# Fitting a Minibinder to a Helix-Turn-Helix Regulator

How does a small protein bind a surface where oily side chains lie among charged ones? Covering the oily groups is rewarding, but it also strips water from their charged neighbors, which then need new partners. That was the problem posed by our target, a helix-turn-helix transcriptional regulator from Pseudomonadota.

The target sequence: MQTAAYCPVHTALNIIGGKWKMLIIHHLSHTPRRFNELQRLMADTSRRMLTLQLRELEAAGLIHRHDYRTVPPKVEYSLTEFGRTLLPAIQSLHDWALTYQARCNEILATHQTDADERVNKPADL

The starting minibinder, 87 residues long: SKLSAEDDKILDKLFELIQELIDKIADDSITLKEVRKVRRDLKAIRRIIEKLNVPEQEKKDLIGFLDELEGNAKVAEKELEKREAAQ

The predicted pose of the binder on its target:
Amino acid sequence: MQTAAYCPVHTALNIIGGKWKMLIIHHLSHTPRRFNELQRLMADTSRRMLTLQLRELEAAGLIHRHDYRTVPPKVEYSLTEFGRTLLPAIQSLHDWALTYQARCNEILATHQTDADERVNKPADL
Amino acid sequence: SKLSAEDDKILDKLFELIQELIDKIADDSITLKEVRKVRRDLKAIRRIIEKLNVPEQEKKDLIGFLDELEGNAKVAEKELEKREAAQ
Repeated sequence: MQTAAYCPVHTALNIIGGKWKMLIIHHLSHTPRRFNELQRLMADTSRRMLTLQLRELEAAGLIHRHDYRTVPPKVEYSLTEFGRTLLPAIQSLHDWALTYQARCNEILATHQTDADERVNKPADL
Repeated sequence: SKLSAEDDKILDKLFELIQELIDKIADDSITLKEVRKVRRDLKAIRRIIEKLNVPEQEKKDLIGFLDELEGNAKVAEKELEKREAAQ
């Protein structure tokens, strides 16, 4: 395992960082969910990307994939006991974003404008 | 624009390979030779995806995912090299 200055925050980000992993954990907080239910909750994430994210979380021991082995097939995802230990950190992020909602919305509005204009606005200008 | 049927099949196959590579990186028994092959395979998959006519946002997200996965494999490789040096 890489330890640049041995920062636990960096370690955590290497495990659960990115756009989707903490959202998946959040959506599993109260109930197991099927793949299509997670897809509906995360509609701007492709099915392929969602599958890769779930595979990585399973490999890290943060979620459990349960195949009921029925016809028709029924597969659900749930948090492991270890995965549940992340819920307080997710709550802290939620509270921060809510507390500073107006500023966060301004930042996100700027990102949308920059994305729309990126091709006509070189970064070194 | 729409992904061609041929490109879609290629992407599905790459997708299966990526899942296998995730499992290999997570395997506690992975050898130094195996992790080096995983890194080569991830780089090859990345190059193939760059050439596919995939929607821009999906391509960006996939390439970002592959870069992070290759980074995890690199860390694993360095750890295995240390273990071999220490016997």

Every structure and binding effect here was predicted by a model, and none was observed in an experiment.

Two binder helices met the target. On helix 1, Asp8 and Asp12 formed salt bridges with the target's Arg48, and Asp23 with its Arg55, while Leu11, Phe15, Ile18 and Ile22 supplied a nonpolar ridge. On helix 3, Asp61 paired with the target's Lys19, and Leu62 and Phe65 covered its Met49. Each variant was made from the best design so far, the parent, and compared with it.

## Helix 1 and the surface around the target's Leu52

The first variant combined Q19L, L21M, E50K and G64E. Of the original residues, only the binder's Gln19 reached the target, grazing Thr51, Leu52 and Arg55. Predicted binding was far weaker. No reliable bound structure emerged, so contacts could not explain the loss.

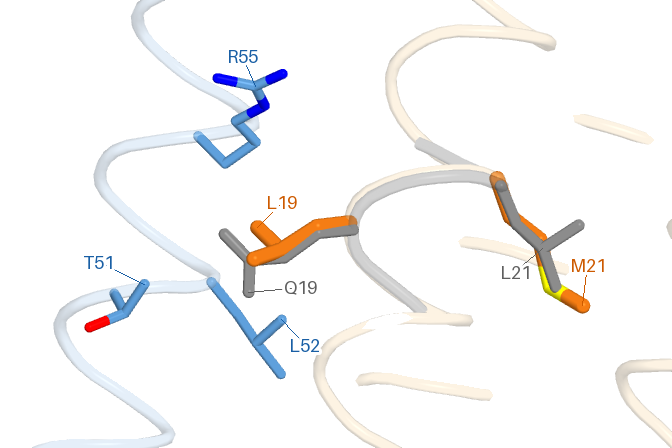
Q19L and L21M on the parent's pose, with old side chains gray, new ones orange, and the target's Thr51, Leu52 and Arg55 blue. Here and below, any dashes link polar atoms that lie close in one sampled model; some don't hold up in repeat predictions, and the text doesn't count them.

Next came F15Y, A26S and V75E. The binder's Phe15 had rested against the target's Arg48 and Leu52, Ala26 had brushed its Ala59, and Val75 had no regular partner. The calculation strongly disfavored this set and could not place the binder with confidence. A hydroxyl at position 15 may have been costly to bury, although that substitution was not isolated.

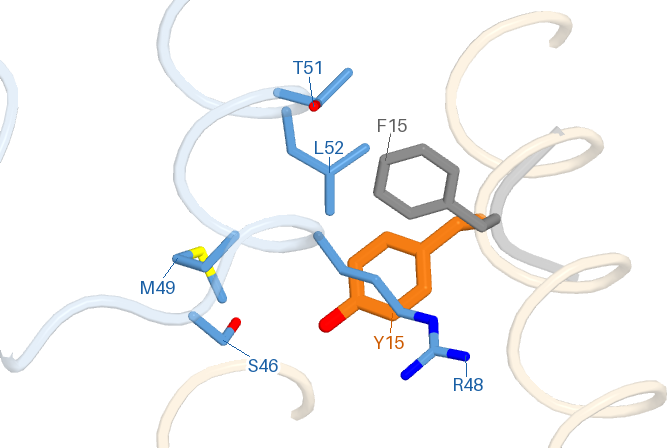
F15Y on the parent's pose, near the target's Arg48, Met49 and Leu52.

Another variant carried D8F, L11Y, F15H and L69K. The binder's Asp8, Leu11 and Phe15 all met the target's Arg48, while Leu69 skimmed its Glu56. The combination was computed to be highly unfavorable, with no dependable arrangement of the complex. Altering so much around one arginine plausibly disturbed both charge pairing and packing.

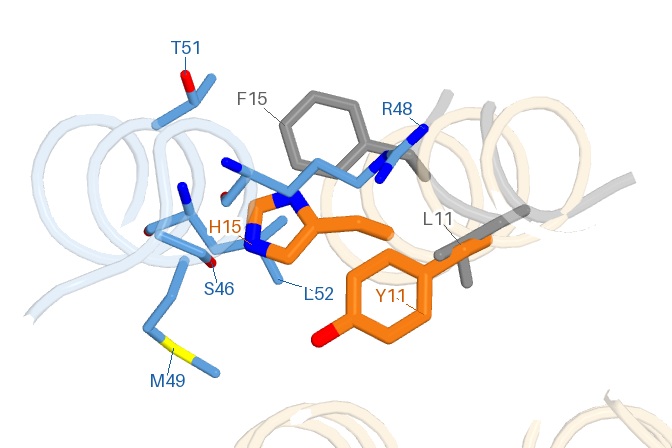
F15H and L11Y on the parent's pose, beside the target's Arg48, Thr51 and Leu52.

## Helix 3 and the target's lysines

E56A, G64E and E68K changed three residues of binder helix 3, none of which had a lasting target contact. Predicted binding was stronger, and this variant became the parent. The new Lys68 lay against the target's Asn14 and hydrogen-bonded to its backbone, while Glu64 just reached the target's Lys19. These additions may have outweighed the repulsion between Lys68 and the target's nearby Lys21.

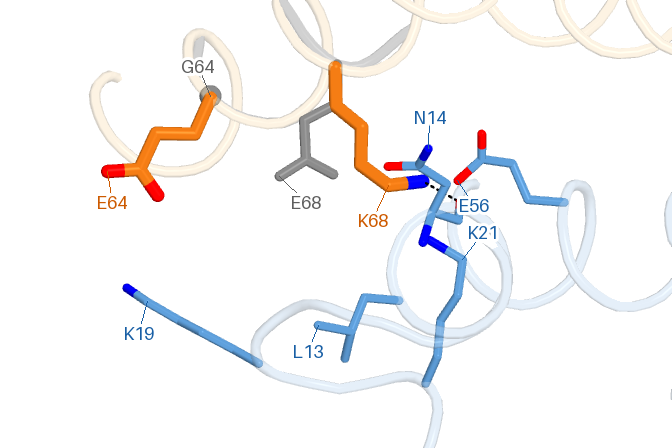
E68K and G64E with the target's Asn14, Lys19 and Lys21.

L11E, E58Y and D61Y followed. The binder's Leu11 had leaned on the target's Arg48, Glu58 had grazed its Ser46, and Asp61 had paired with its Lys19 while lying against Trp20. These substitutions were expected to reduce affinity sharply, and the binding geometry was uncertain. Losing the salt bridge and putting a charge in place of leucine were both plausible costs.

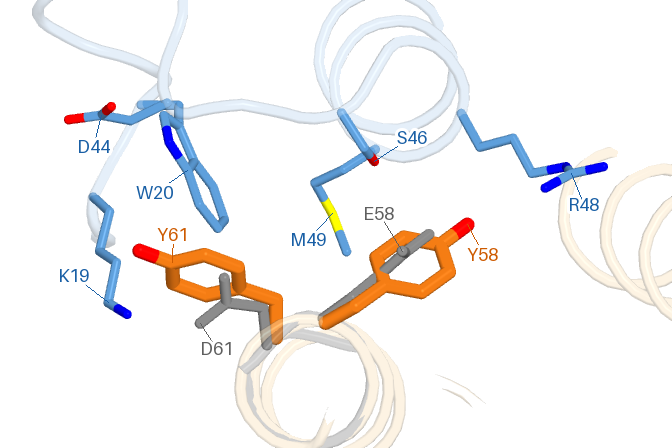
D61Y and E58Y on the parent's pose, near the target's Lys19, Trp20 and Ser46.

## The central patch and its polar rim

F15Q, A26P and Q57L replaced the binder's ring over the target's Arg48 and Leu52, along with residues lightly touching its Ala59 and Lys19. The set was predicted to impair binding. The new Gln15 kept both of the ring's partners, added Thr51 and hydrogen-bonded to the Arg48 backbone. Elsewhere, however, the binder's Lys68 left the target's Asn14, and binder Lys60 approached the like-charged target Lys19. Those shifts, or a proline straining helix 1, could have been responsible.

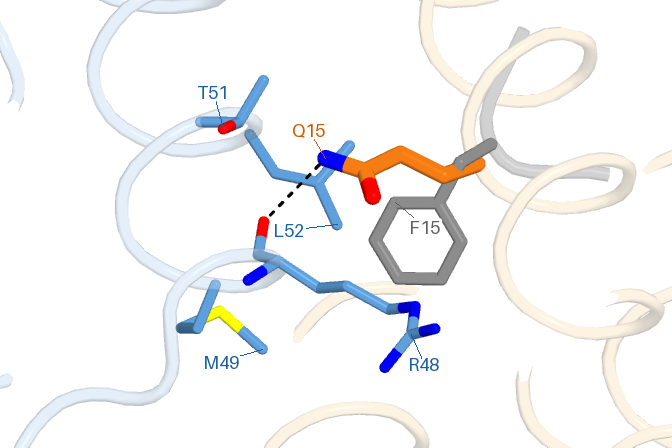
F15Q among the target's Arg48, Met49, Thr51 and Leu52.

Then came Q19L, I30T and N72K. In this parent, Gln19 lay against the target's Leu52 and Arg55, Asn72 brushed its Asn14 and Glu56, and Ile30 sat in a loop without a target partner. The calculation favored the variant, and all three substitutions were carried forward.

The binder's Lys72 now formed a salt bridge with the target's Glu56, Leu19 rested on its Arg55, and Glu58 gained a hydrogen bond to its Ser46, although binder Ile18 and Ile22 lost packing. The new charge pair was a plausible contributor. Notice that Q19L had also appeared in the disfavored first variant: a group's outcome does not pass judgment on each member.

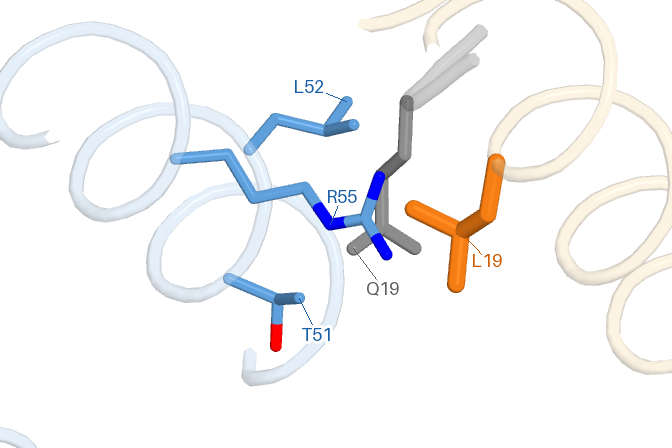
Q19L beside the target's Thr51, Leu52 and Arg55.

L19A, D61E, L62N and K68V were tried together. The binder's Leu19 had contacted the target's Arg55, Asp61 its Lys19, Trp20 and Met49, and Leu62 its Met49; Lys68 had by now paired with its Glu56. Predicted binding was much weaker, and no trustworthy complex was obtained. Shrinking one leucine and making another polar probably sacrificed nonpolar contact.

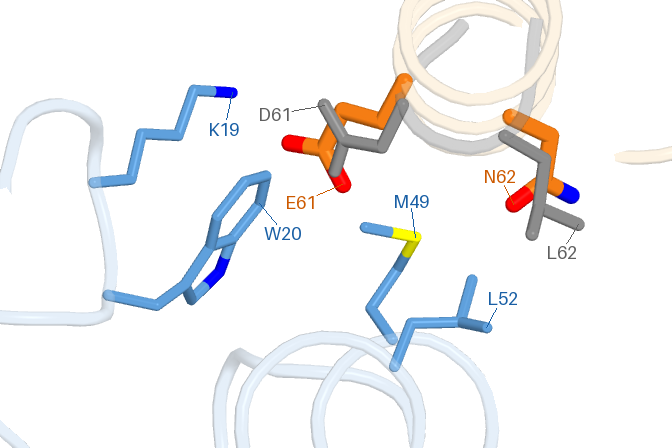
D61E and L62N on the parent's pose, with the target's Lys19, Trp20 and Met49.

The next set was D12Q, L19V, Q57Y and K72Y. The binder's Asp12 and Lys72 had formed salt bridges with the target's Arg48 and Glu56, while Leu19 met its Arg55 and Gln57 skimmed its Lys19. The result was computed to be strongly unfavorable. Val19 kept its partner, and Tyr72 hydrogen-bonded to the target's Glu56 and Asn14 backbone, but Gln12 scarcely reached its arginine. Neutral contacts, even with some new packing elsewhere, apparently could not replace the charge pairs.

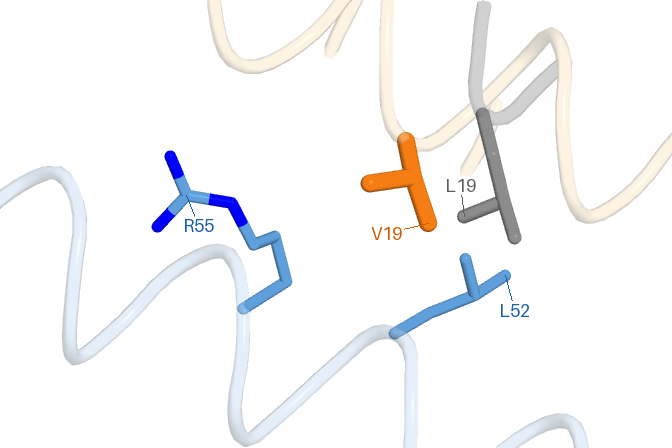
L19V with the target's Leu52 and Arg55.

F15Y returned, now with I22A and T30I. The binder's Phe15 had covered the target's Arg48, Thr51 and Leu52, Ile22 had grazed its Leu52 and Arg55, and Thr30 had no steady partner. The variant was predicted to impair binding severely. Tyr15 traded the target's Thr51 for Met49, Ala22 fell out of contact, and binder Lys72 lost its salt bridge. Both variants containing Tyr15 had fared badly, which suggested a poor fit without proving one.

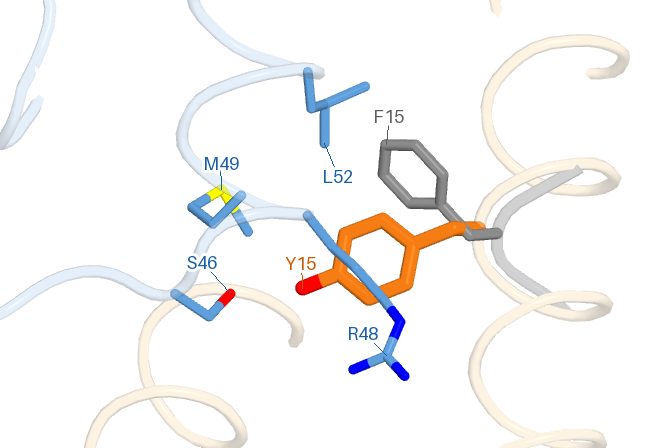
F15Y with the parent laid onto the variant's pose, near the target's Arg48, Met49 and Leu52.

## Around the target's Arg47 and Arg48

L3M, D8E, F15I and L17I came next. The binder's Asp8 had held the target's Arg48 through a salt bridge and a backbone hydrogen bond, and Phe15 had covered the central patch. Neither leucine had a persistent contact. This set was expected to enhance affinity, and it became the parent.

Glu8 only brushed the target's Arg48, while Ile15 still lay against both Arg48 and Leu52. Meanwhile, the binder's Asp12 gained a salt bridge with the target's Arg47, Ile18 returned to its Leu52, and Leu19 reached its Thr51. A smaller nonpolar residue at position 15 may have let its neighbors settle closer, though the credit belonged to the whole set.

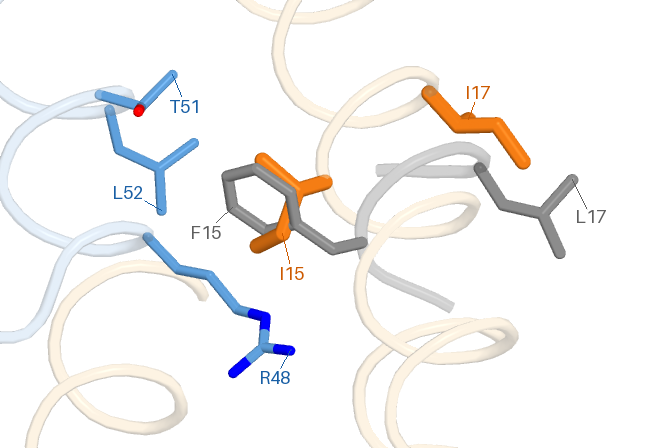
F15I and L17I with the target's Arg48, Thr51 and Leu52.

E8Y, D23E and E58F altered three binder acids. Glu8 had lightly touched the target's Arg48, Asp23 had paired with its Arg55, and Glu58 had engaged both its Ser46 and Arg48. The calculation heavily disfavored the variant and left its placement unresolved. Exchanging two carboxylates for aromatic rings probably suited this positively charged region poorly.

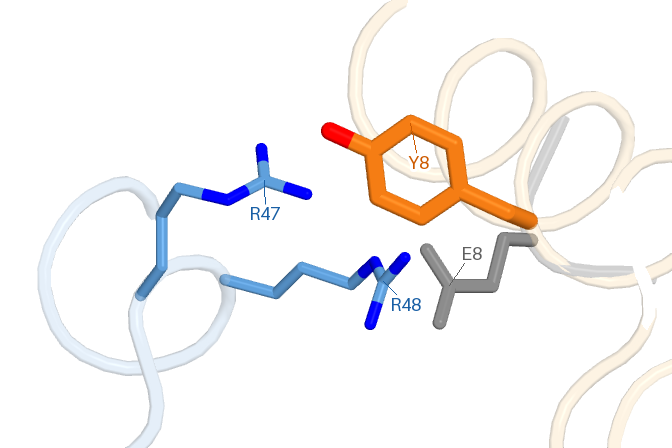
E8Y on the parent's pose, beside the target's Arg47 and Arg48.

## From the target's Met49 to its Glu56

Another variant combined D12E, A26S, Q57H and F65L. The binder's Asp12 had bridged the target's Arg47 and Arg48, and Phe65 had spanned its Met49, Leu52 and Glu56; binder Ala26 and Gln57 made only glancing contacts. Predicted binding was weaker. Glu12 retained only Arg48, and Leu65 only Leu52. Leucine seemed too small to do the ring's job, and the longer acid may have been less well positioned.

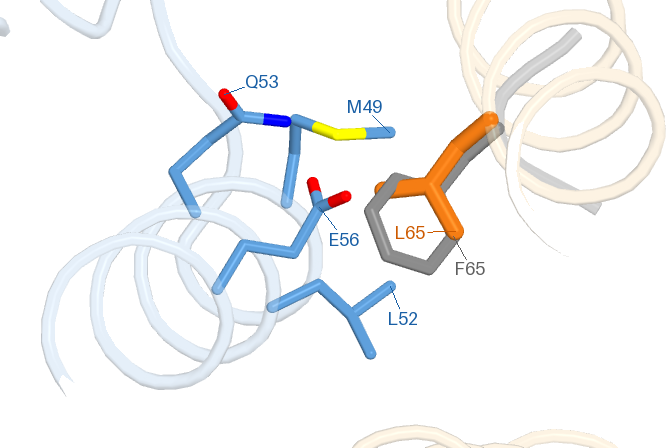
F65L facing the target's Met49, Leu52, Gln53 and Glu56.

E8D, D23N, D61Y and K72E changed the binder's glancing contact with the target's Arg48 and its salt bridges to the target's Arg55, Lys19 and Glu56. They were expected to reduce affinity greatly. Asp8 regained its bridge, Asn23 hydrogen-bonded to Arg55, and Tyr61 moved onto the target's Met49, Leu52 and Gln53, with hydrogen bonds to Glu56 and the Gln53 backbone. Glu72 had no partner, although binder Lys68 took over the bridge to Glu56. The new contacts apparently did not repay the lost charge pairs and looser helix 1 packing.

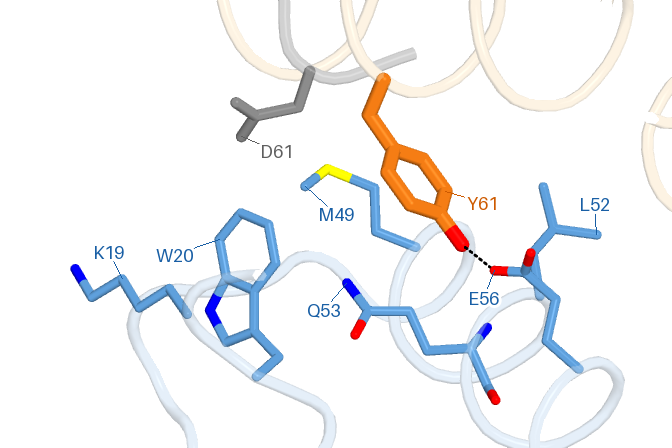
D61Y with the target's Lys19, Trp20, Met49, Gln53 and Glu56.

L11A, I18S, L19M and I22V ran along the binder's nonpolar ridge, whose residues had together contacted the target's Arg48, Thr51, Leu52, Arg55 and Glu56. This was computed to be very unfavorable, and no convincing binding mode appeared. Three of the side chains became smaller, probably leaving too little surface to pack against the target.

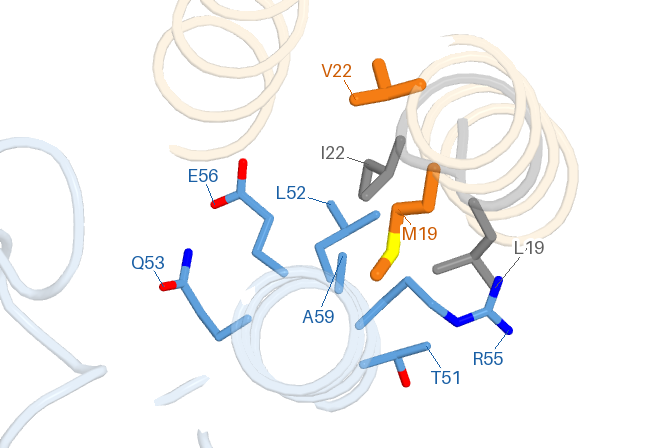
L19M and I22V on the parent's pose, near the target's Leu52, Arg55 and Glu56.

L11K, F65Y and L69I followed. The binder's Leu11 had rested on the target's Arg48, Phe65 had stretched from its Met49 to Glu56, and Leu69 had skimmed that glutamate. Predicted binding was far weaker, with no reliable structure to inspect. A lysine beside an arginine could have been repelled, and the tyrosine hydroxyl may have been hard to accommodate.

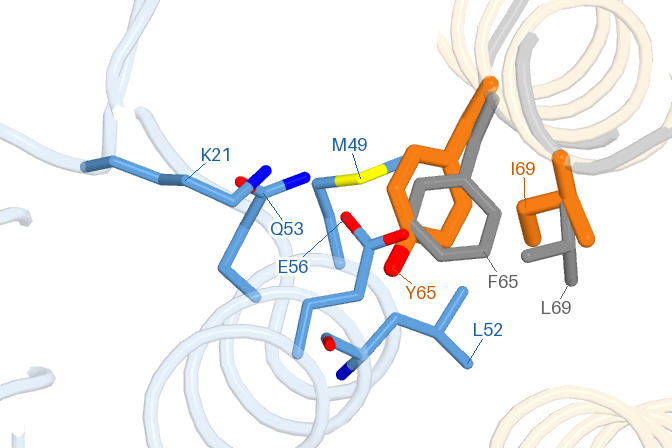
F65Y and L69I on the parent's pose, with the target's Met49, Leu52 and Glu56.

## The amino-terminal end of helix 1 and the adjoining ridge

A5P, E8D and I17Q involved two binder residues without steady target contacts, plus Glu8 at the fringe of the target's Arg48. Predicted binding was essentially unchanged, and the parent was retained. Asp8 recovered its salt bridge, while Pro5 and Gln17 stayed out of contact. Either that bridge was worth little, or the other substitutions offset it.

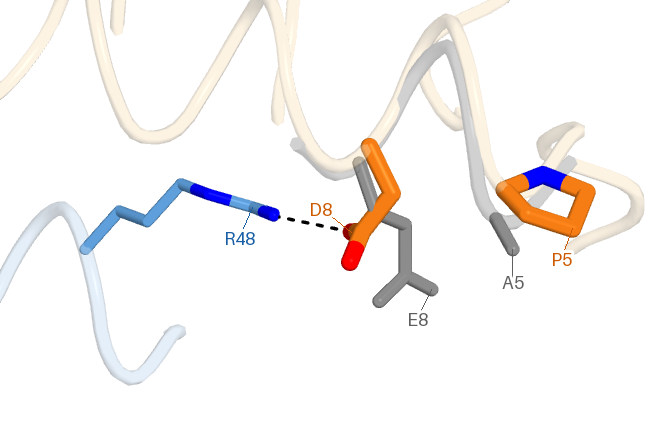
E8D and A5P with the target's Arg48.

E8K, I18L, L19F and L62Q were also combined. The binder's Glu8 had brushed the target's Arg48, Ile18 had met its Leu52, Leu19 its Thr51, Leu52 and Arg55, and Leu62 its Met49. The set was strongly disfavored by the calculation, which found no secure placement. Charge repulsion at position 8, crowding at 19 and added polarity at 62 were all possible causes.

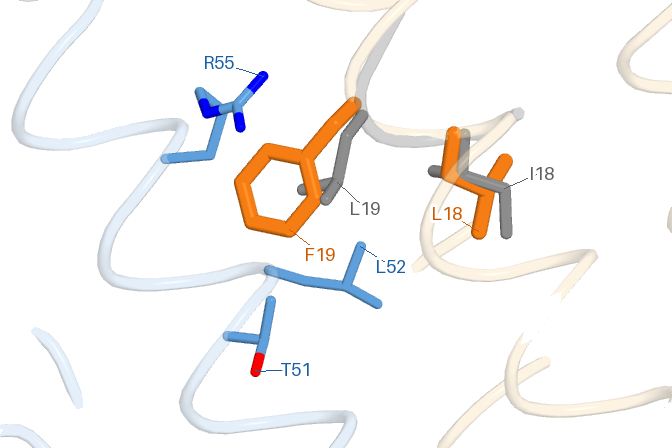
L19F and I18L on the parent's pose, beside the target's Thr51, Leu52 and Arg55.

## The interface as a whole

The best design accumulated E56A, G64E and E68K, then Q19L, I30T and N72K, and then L3M, D8E, F15I and L17I. Its predicted binding was far stronger than that of the starting design, and its interface was modelled with confidence.

Its sequence: SKMSAEDEKILDKLIEIILELIDKIADDSTTLKEVRKVRRDLKAIRRIIEKLNVPAQEKKDLIEFLDKLEGKAKVAEKELEKREAAQ

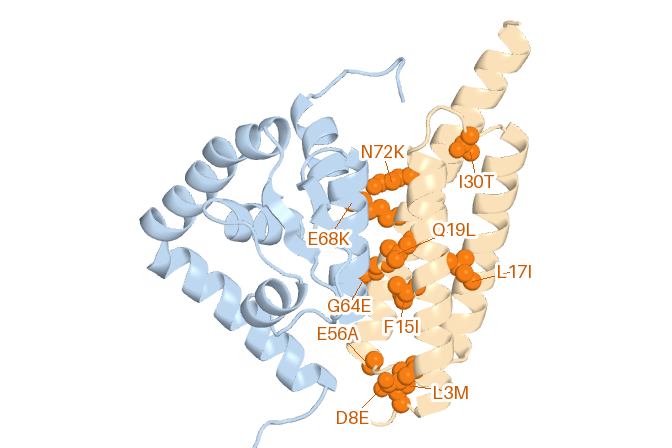
The final complex, with the target pale blue, the binder pale orange, and side chains that differ from the start as orange spheres.

So what did this target want? The predictions favored a nonpolar center on the binder: Leu11, Ile15, Ile18, Leu19 and Ile22 along the target's Leu52 and neighboring arginines, Leu62 on its Met49, and the broad Phe65 ring spanning its Met49, Leu52 and Glu56.

Around that center they favored complementary charges. The binder's Asp12 met the target's Arg47 and Arg48, Asp23 its Arg55, Glu58 its Ser46 and Arg48, Asp61 its Lys19, and Lys72 its Glu56. Binder position 8 accepted either acid.

Because substitutions always came in groups, each positional preference remained an inference. With that caution, the predictions argued against whittling down several ridge residues at once, putting polar or charged groups at binder positions 11, 15, 62 or 65, and neutralizing or reversing the charges that paired with the target's rim.